The target is an ABM domain-containing protein.

Target sequence: MKEKLVVVATVIAHQGKEDQLREALLELVSFAKTEPGFVQYDLHVSLERSGEFVFYEIWEDEQSLDLHNNTDSMKAFGAKAGQWIQSVTLNKYKRIS

Starting nanobody, numbered sequentially along the chain: QVQLQESGGGLVQAGGSLRLSCTTSGFTYSIQMLSWFRQAPGEEREFVGAIAKIFSLTDYADSVKGRFTISRDNAKNTFYLQMNSLKTEDTAVYYCAARVRGASLRSGEEDFDYWGQGTQVTVSS

Predicted complex (target, then binder):
């Protein structure tokens, strides 16, 4: 039985661009839920740090994540929203409990 | 063991093109950001451009925008710097640098965890 891929991605907005980034990220969530291999794709806002957002994602496998990251929608998001982003990370996890 | 290896440098005439490669190996943590830096003799190392792991985000120094493009090939664990419309001012040793921690699109060289050995690019008039 293959374990699913867990992803945590953090996106931090430039000061003053928090609302623009938030709205663009919400649109991305709607798209991600239609993709092959999608299991979970939840966006969170930090309660402690203004402009910090976290995706908690579950994908069927790494191939599904790679397809997601290379969609036209993802590229369009990057081209539009990149100006609002201060920093990003994406880390992969395997559940062990 | 983590390694970055640049290749593709050389001598090229002004107005020409050159593609540099940065082959990565031995990473146990995924690369969050890959950046190219360059250093001319007697100068400080300067940022050229970067590509982030997520969202296909790129950023470039103003001096190279529109002429240089960073891309990647995950199957080959290789990043590329395509340099077009080269100028004599582009003469430098070019380094790739990788970051496995959280990444700002524009980071100083001290923020990068791993560096290649560098490859020389010489642009003649």
């Amino acid at each position: 039985m293959k374990e699913k891929l867990v992803v945590v991605a953090t996106v931090i907005a430039h000061q003053g661009k928090e609302d623009q980034l938030r709205e663009a990220l919400l649109e991305l969530v709607s798209f991600a839920k239609t993709e092959p291999g999608f299991v979970q794709y939840d966006l969170h806002v930090s309660l402690e740090r203004s402009g910090e957002f976290v995706f908690y994602e579950i994908w069927e496998d790494e191939q599904s994540l790679d397809l997601h990251n290379n969609t036209d929608s993802m590229k369009a998001f990057g081209a539009k929203a990149g100006q609002w982003i201060q920093s990003v990370t994406l880390n992969k996890y395997k559940r062990i409990s | 063991q983590v390694q970055l290896q640049e290749s593709g440098g050389g001598l090229v005439q002004a107005g020409g093109s050159l593609r540099l490669s940065c082959t990565t190996s031995g990473f146990t943590y995924s690369i969050q950001m890959l950046s190219w830096f360059r250093q001319a003799p007697g100068e400080e190392r300067e940022f050229v451009g970067a590509i982030a792991k997520i969202f296909s985000l790129t950023d470039y120094a103003d001096s190279v925008k529109g002429r240089f493009t960073i891309s990647r090939d995950n199957a080959k664990n290789t990043f590329y710097l395509q340099m077009n419309s080269l100028k004599t001012e582009d003469t430098a040793v070019y380094y790739c640098a990788a970051r496995v921690r959280g990444a700002s699109l524009r980071s100083g060289e001290e923020d990068f965890d791993y560096w290649g050995q560098g490859t020389q690019v010489t642009v003649s008039s």

Every structure and binding outcome here is predicted by computation, not measured.

## Step 1: M33→A

Problem: Binder M33, in CDR1, has no consistent contact with the target. Is M33→A predicted to be deleterious to binding?

Solution: No, it is predicted to be neutral. A33 makes no consistent contact either, which probably explains why the side chain can shrink freely. The starting design remains the current lead.

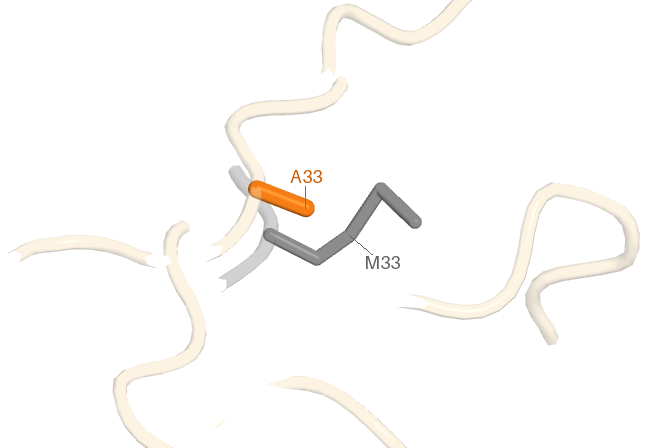
M33→A is shown with the old side chain gray and the new one orange; target residues, blue in close-ups, are too distant to appear here. Throughout, dashed lines are the polar contacts of just the one model drawn; the text goes by what most predictions agree on, which may be fewer bonds.

## Step 2: F55→L/S104→N

Problem: Binder F55, in CDR2, nestles among target V11, L28, M74, F77, I85 and V88. Binder S104, in CDR3, hydrogen-bonds to the backbone of target Q86. Hypothetically, would F55→L/S104→N make binding worse or better?

Solution: Worse, by prediction, and the current lead stays. The variant cannot be placed reliably on the target, so its contacts are unknown. Leucine may underfill the hydrophobic pocket, but either substitution could be responsible.

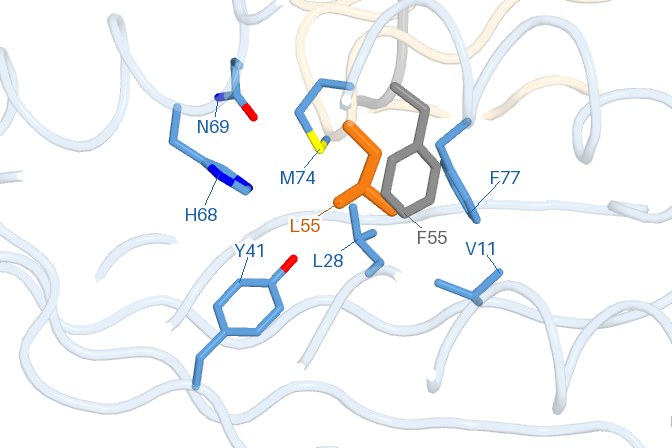
F55→L is shown with target V11, L28, Y41, H68, N69, M74 and F77.

## Step 3: Q32→E

Problem: Binder Q32, in CDR1, rests against target L90 and hydrogen-bonds to its backbone. Can Q32→E be ordered without an expected loss of binding?

Solution: Yes, predicted binding improves, and E32 enters the current lead. It lies against target K92 and forms a salt bridge with it, apparently outweighing the like charges of nearby target E62 and D66. Binder A103 gains a backbone hydrogen bond with target L90 and binder L105 meets target V88, while binder L57 leaves target G78.

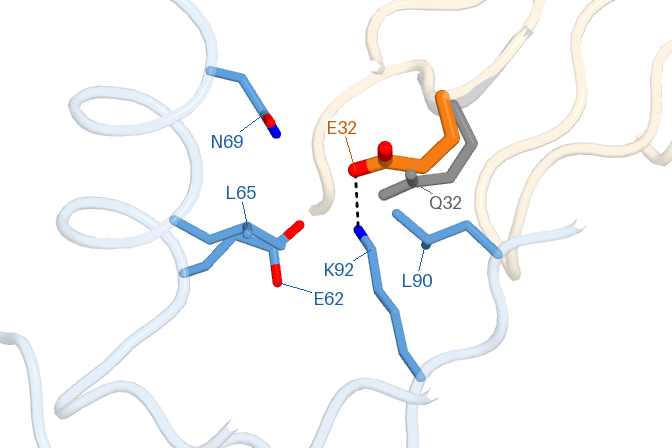
Q32→E is shown with target E62, L65, N69, L90 and K92, the old binder overlaid on the new pose.

## Step 4: A103→L

Problem: Binder A103, in CDR3, pairs backbone to backbone with target L90. Would A103→L count as affinity-maturing in the model?

Solution: No, it erodes predicted affinity and is dropped. L103 reaches target V88 but loses the backbone bond, and binder E32 no longer lies snugly against target K92. The larger side chain may disturb how the loop sits along the target strand.

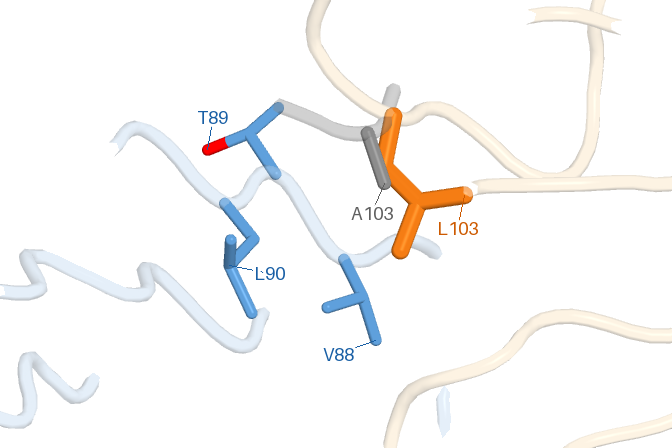
A103→L is shown beside target V88, T89 and L90.

## Step 5: F55→W

Problem: Binder F55 now contacts target L28, M74, F77 and I85. In the computational model, does F55→W tighten or loosen the complex?

Solution: Neither; the modelled complex is about as tight, so phenylalanine stays. W55 keeps those partners and adds target V11 and the target's own F55. Binder A103 gains a backbone bond with target T89, but binder K53 leaves target N69 and nears the like-charged target K92, against which binder E32 loses its packing. The pocket seems to accept a larger aromatic ring, with gains and losses perhaps cancelling.

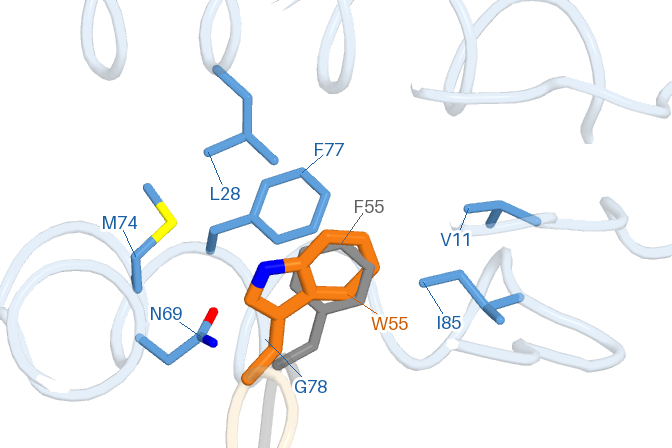
F55→W is shown among target V11, L28, N69, M74, F77, G78 and I85.

## Step 6: G102→Y/S104→D

Problem: In CDR3, binder G102 grazes target L90, and binder S104 grazes target V88 and T89. Is G102→Y/S104→D harmful or helpful to the modelled complex?

Solution: Harmful, so neither is kept. Y102 lies across target V88, T89 and L90, but binder A103 loses its backbone bond to target L90 and binder L105 leaves target V88. The ring may displace the loop, although D104, which only skims target S87, could share the blame.

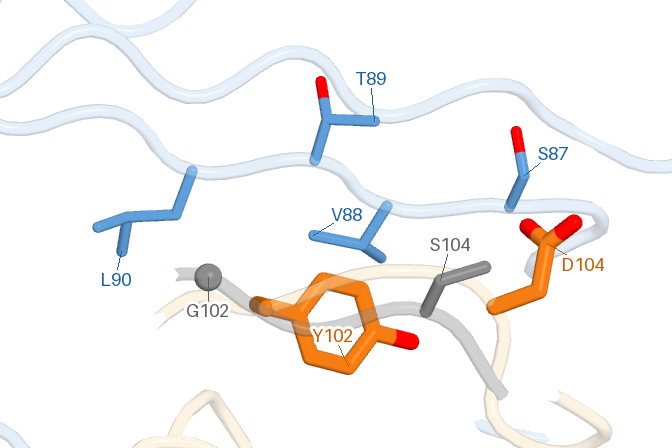
G102→Y/S104→D is shown with target S87, V88, T89 and L90, the old binder overlaid on the new pose.

## Step 7: F55→I/V100→L

Problem: Binder F55 sits among target L28, M74, F77 and I85, while binder V100, in CDR3, brushes target K92. Is F55→I/V100→L predicted to be deleterious to binding?

Solution: Yes, the predicted loss is large, and the current lead stands. No dependable arrangement of the complex emerges. Branched isoleucine may be a poor stand-in for a flat aromatic ring, but its effect cannot be separated from that of L100.

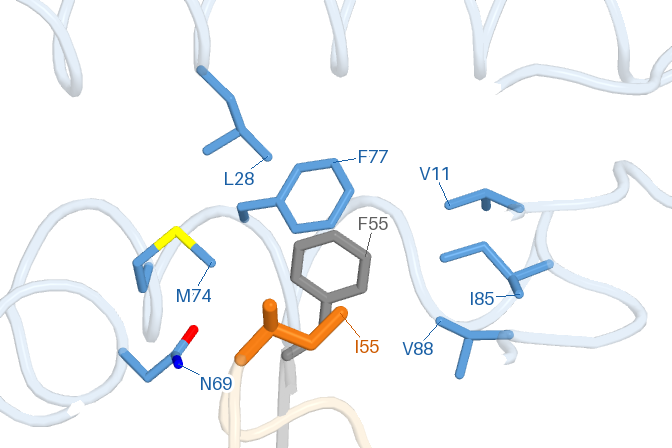
F55→I is shown with target V11, L28, N69, M74, F77, I85 and V88.

## Step 8: E32→D

Problem: Binder E32 forms a salt bridge with target K92 but lies near target E62 and D66. Hypothetically, would E32→D make binding worse or better?

Solution: Better, by prediction, and D32 joins the current lead. Shorter by one methylene, aspartate keeps the salt bridge while staying clear of both target acids, which probably relieves repulsion. The binder's framework also engages: R72 hydrogen-bonds to target N70 and the backbone of target N69, and binder N74 touches target N70.

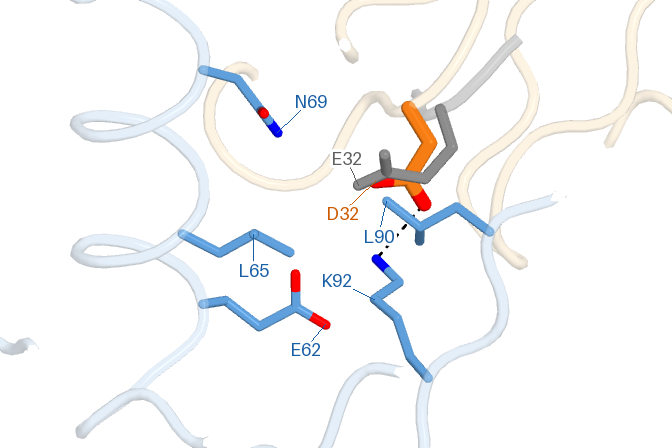
E32→D is shown with target E62, L65, N69, L90 and K92.

## Step 9: K53→M/R101→N

Problem: Binder K53, in CDR2, forms a salt bridge with target D66, and binder R101, in CDR3, brushes target L90. Would K53→M/R101→N count as affinity-maturing in the model?

Solution: Yes, it matures predicted affinity despite the lost salt bridge, and both substitutions carry forward. M53 lightly touches target N69, N101 skims target N91 and K92, and binder D32 settles against target K92. Removing two positive charges may ease the approach to that lysine, though neither substitution can be credited alone.

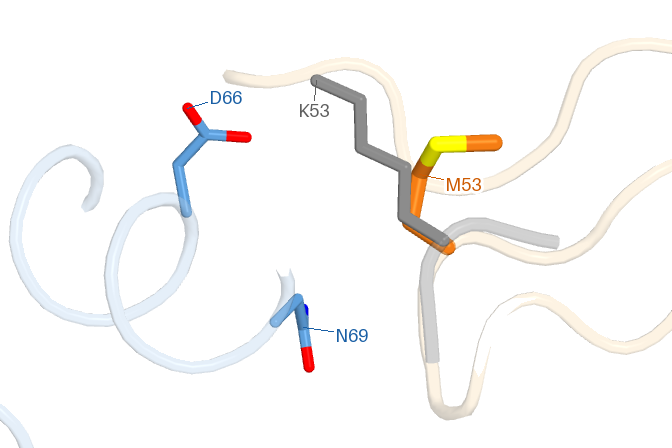
K53→M is shown beside target D66 and N69.

## Step 10: G102→W

Problem: Binder G102 makes only glancing contact with target L90 and N91. In the computational model, does G102→W tighten or loosen the complex?

Solution: It greatly loosens the modelled complex, so glycine stays. W102 meets target V88, but CDR1 suffers: binder Y29 leaves target E62, and target K92 loses both its hydrogen bond with binder S30 and its packing with binder D32. Together with step 6, this suggests that the loop needs glycine's small size or flexibility.

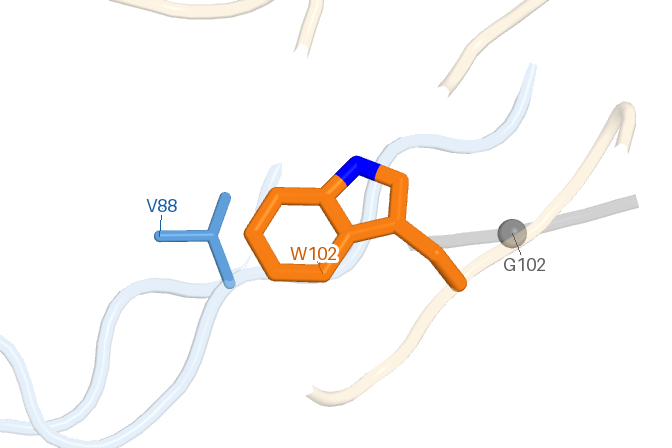
G102→W is shown with target V88, the old binder overlaid on the new pose.

## Step 11: I54→P/S104→I

Problem: Binder I54, in CDR2, rests on target V88 and L90, while binder S104 skims target V88 and T89. Is I54→P/S104→I harmful or helpful to the modelled complex?

Solution: Harmful, and the pair is discarded. Both new residues keep their predecessors' partners, so local contacts do not explain the result. Elsewhere, binder F55 loses target I85, and binder S30 and D32 lose contacts with target K92. Proline's constrained backbone may reshape CDR2, but I104 could also contribute.

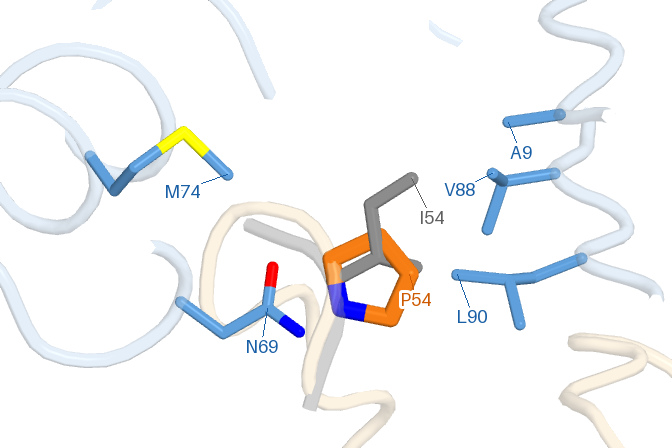
I54→P is shown with target A9, N69, M74, V88 and L90.

## Step 12: F55→L/A103→M

Problem: Binder F55 contacts target V11, L28, M74, F77 and I85, and binder A103 pairs with the backbone of target L90. Is F55→L/A103→M predicted to be deleterious to binding?

Solution: Yes, severely so in the model, and the current lead is unchanged. L55 fails to reach target L28 and I85, consistent with an underfilled pocket. M103 keeps the backbone bond and presses on target V88 and L90, while binder I54 loses target V88 and CDR1 loses contacts with target K92. Either substitution, or both, may cause the drop.

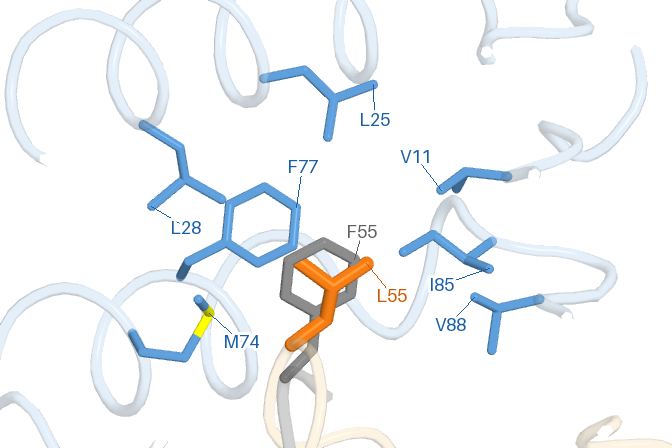
F55→L is shown among target V11, L25, L28, M74, F77, I85 and V88.

## Step 13: Y29→F

Problem: Binder Y29, in CDR1, leans against target E62. Hypothetically, would Y29→F make binding worse or better?

Solution: Neither better nor worse, by prediction, so tyrosine stays. F29 only grazes target E62, while binder S30 picks up target D66. The tyrosine hydroxyl appears to add little overall.

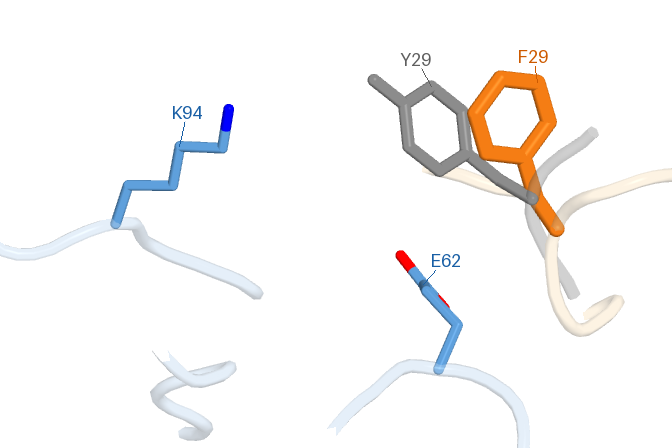
Y29→F is shown beside target E62 and K94.

## Step 14: A52→L/R106→N

Problem: Binder A52, in CDR2, has no consistent target contact, and binder R106, in CDR3, just reaches target Q86. Can A52→L/R106→N be ordered without an expected loss of binding?

Solution: Yes, predicted binding improves, and both enter the current lead. L52 reaches target V88, binder L105 shifts from there to target S87, and N106 makes no lasting contact. Leucine plausibly extends the hydrophobic cover over the strand, although removing arginine may matter too.

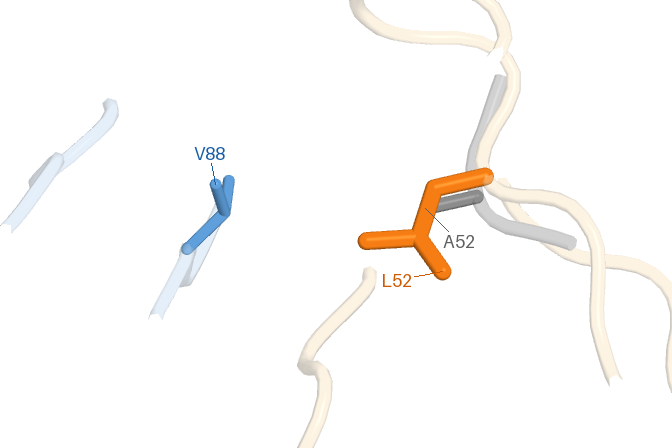
A52→L is shown beside target V88.

## Step 15: A103→F

Problem: Binder A103 still holds target L90 through a backbone hydrogen bond. Would A103→F count as affinity-maturing in the model?

Solution: No, it erodes predicted affinity, and alanine stays. F103 keeps the bond and spreads over target V88, T89 and L90. However, binder L52 and L57 lose target V88, and binder D32 fits less closely against target K92. The ring seems to gain its contacts at the expense of CDR2.

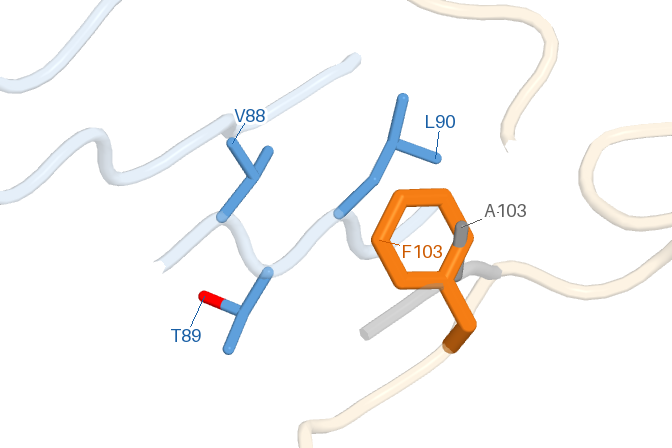
A103→F is shown with target V88, T89 and L90.

## Step 16: D32→Q/A103→L

Problem: Binder D32 lies against target K92 in a salt bridge, and binder A103 pairs with target L90. In the computational model, does D32→Q/A103→L tighten or loosen the complex?

Solution: It loosens the modelled complex and is not kept. Q32 touches target L90 and K92 but cannot form a salt bridge. L103 retains the backbone bond and covers target V88, T89 and L90, while binder L52, I54 and L57 each lose a contact with that strand. Steps 3 and 4 suggest that both the missing charge and the added bulk contribute.

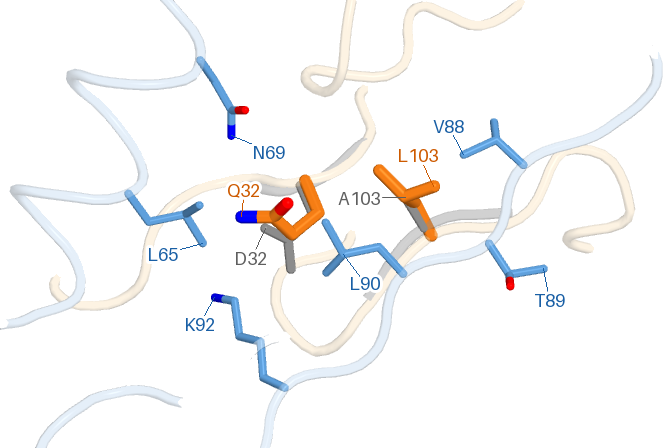
D32→Q/A103→L is shown with target L65, N69, V88, T89, L90 and K92.

## What the predictions favor

The best design is the one from step 14. It carries Q32→D/A52→L/K53→M/R101→N/R106→N and is predicted to bind far better than the start, with a confidently modelled interface.

Final sequence: QVQLQESGGGLVQAGGSLRLSCTTSGFTYSIDMLSWFRQAPGEEREFVGAILMIFSLTDYADSVKGRFTISRDNAKNTFYLQMNSLKTEDTAVYYCAARVNGASLNSGEEDFDYWGQGTQVTVSS

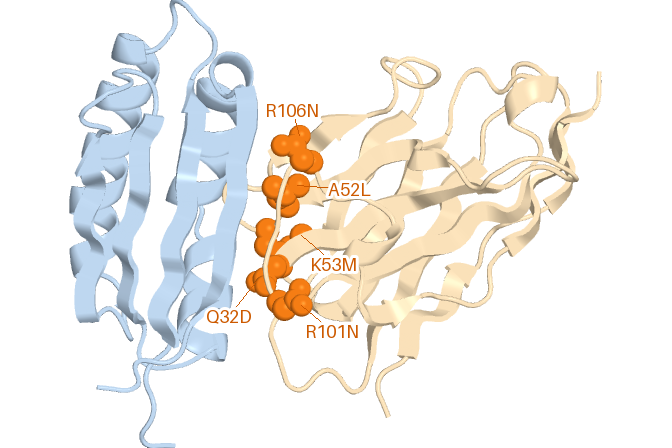
The whole final complex is shown with the target pale blue, the binder pale orange and side chains that differ from the start as orange spheres.

The predictions favor an aromatic side chain at binder position 55, phenylalanine or tryptophan, in the pocket lined by target V11, L28, M74, F77 and I85. At binder position 32 they favor an acid, preferably aspartate, which pairs with target K92 while avoiding target E62 and D66.

Along the target strand from S87 to K92, the best model places aliphatic binder L52, I54 and L57 over target V88, while binder V100, A103 and L105 make backbone hydrogen bonds. Small residues, glycine and alanine, are favored at binder positions 102 and 103. Binder Y29, S30, R72 and N74 add contacts with target E62 and N70. Neutral residues at binder positions 53, 101 and 106 accompany gains, though none is tested alone.

The predictions argue against bulk at binder positions 102 and 103, where new contacts come at the cost of existing ones. Less certainly, because the evidence comes from paired substitutions, they also disfavor leucine or isoleucine at binder position 55, proline at 54 and replacing the serine at 104.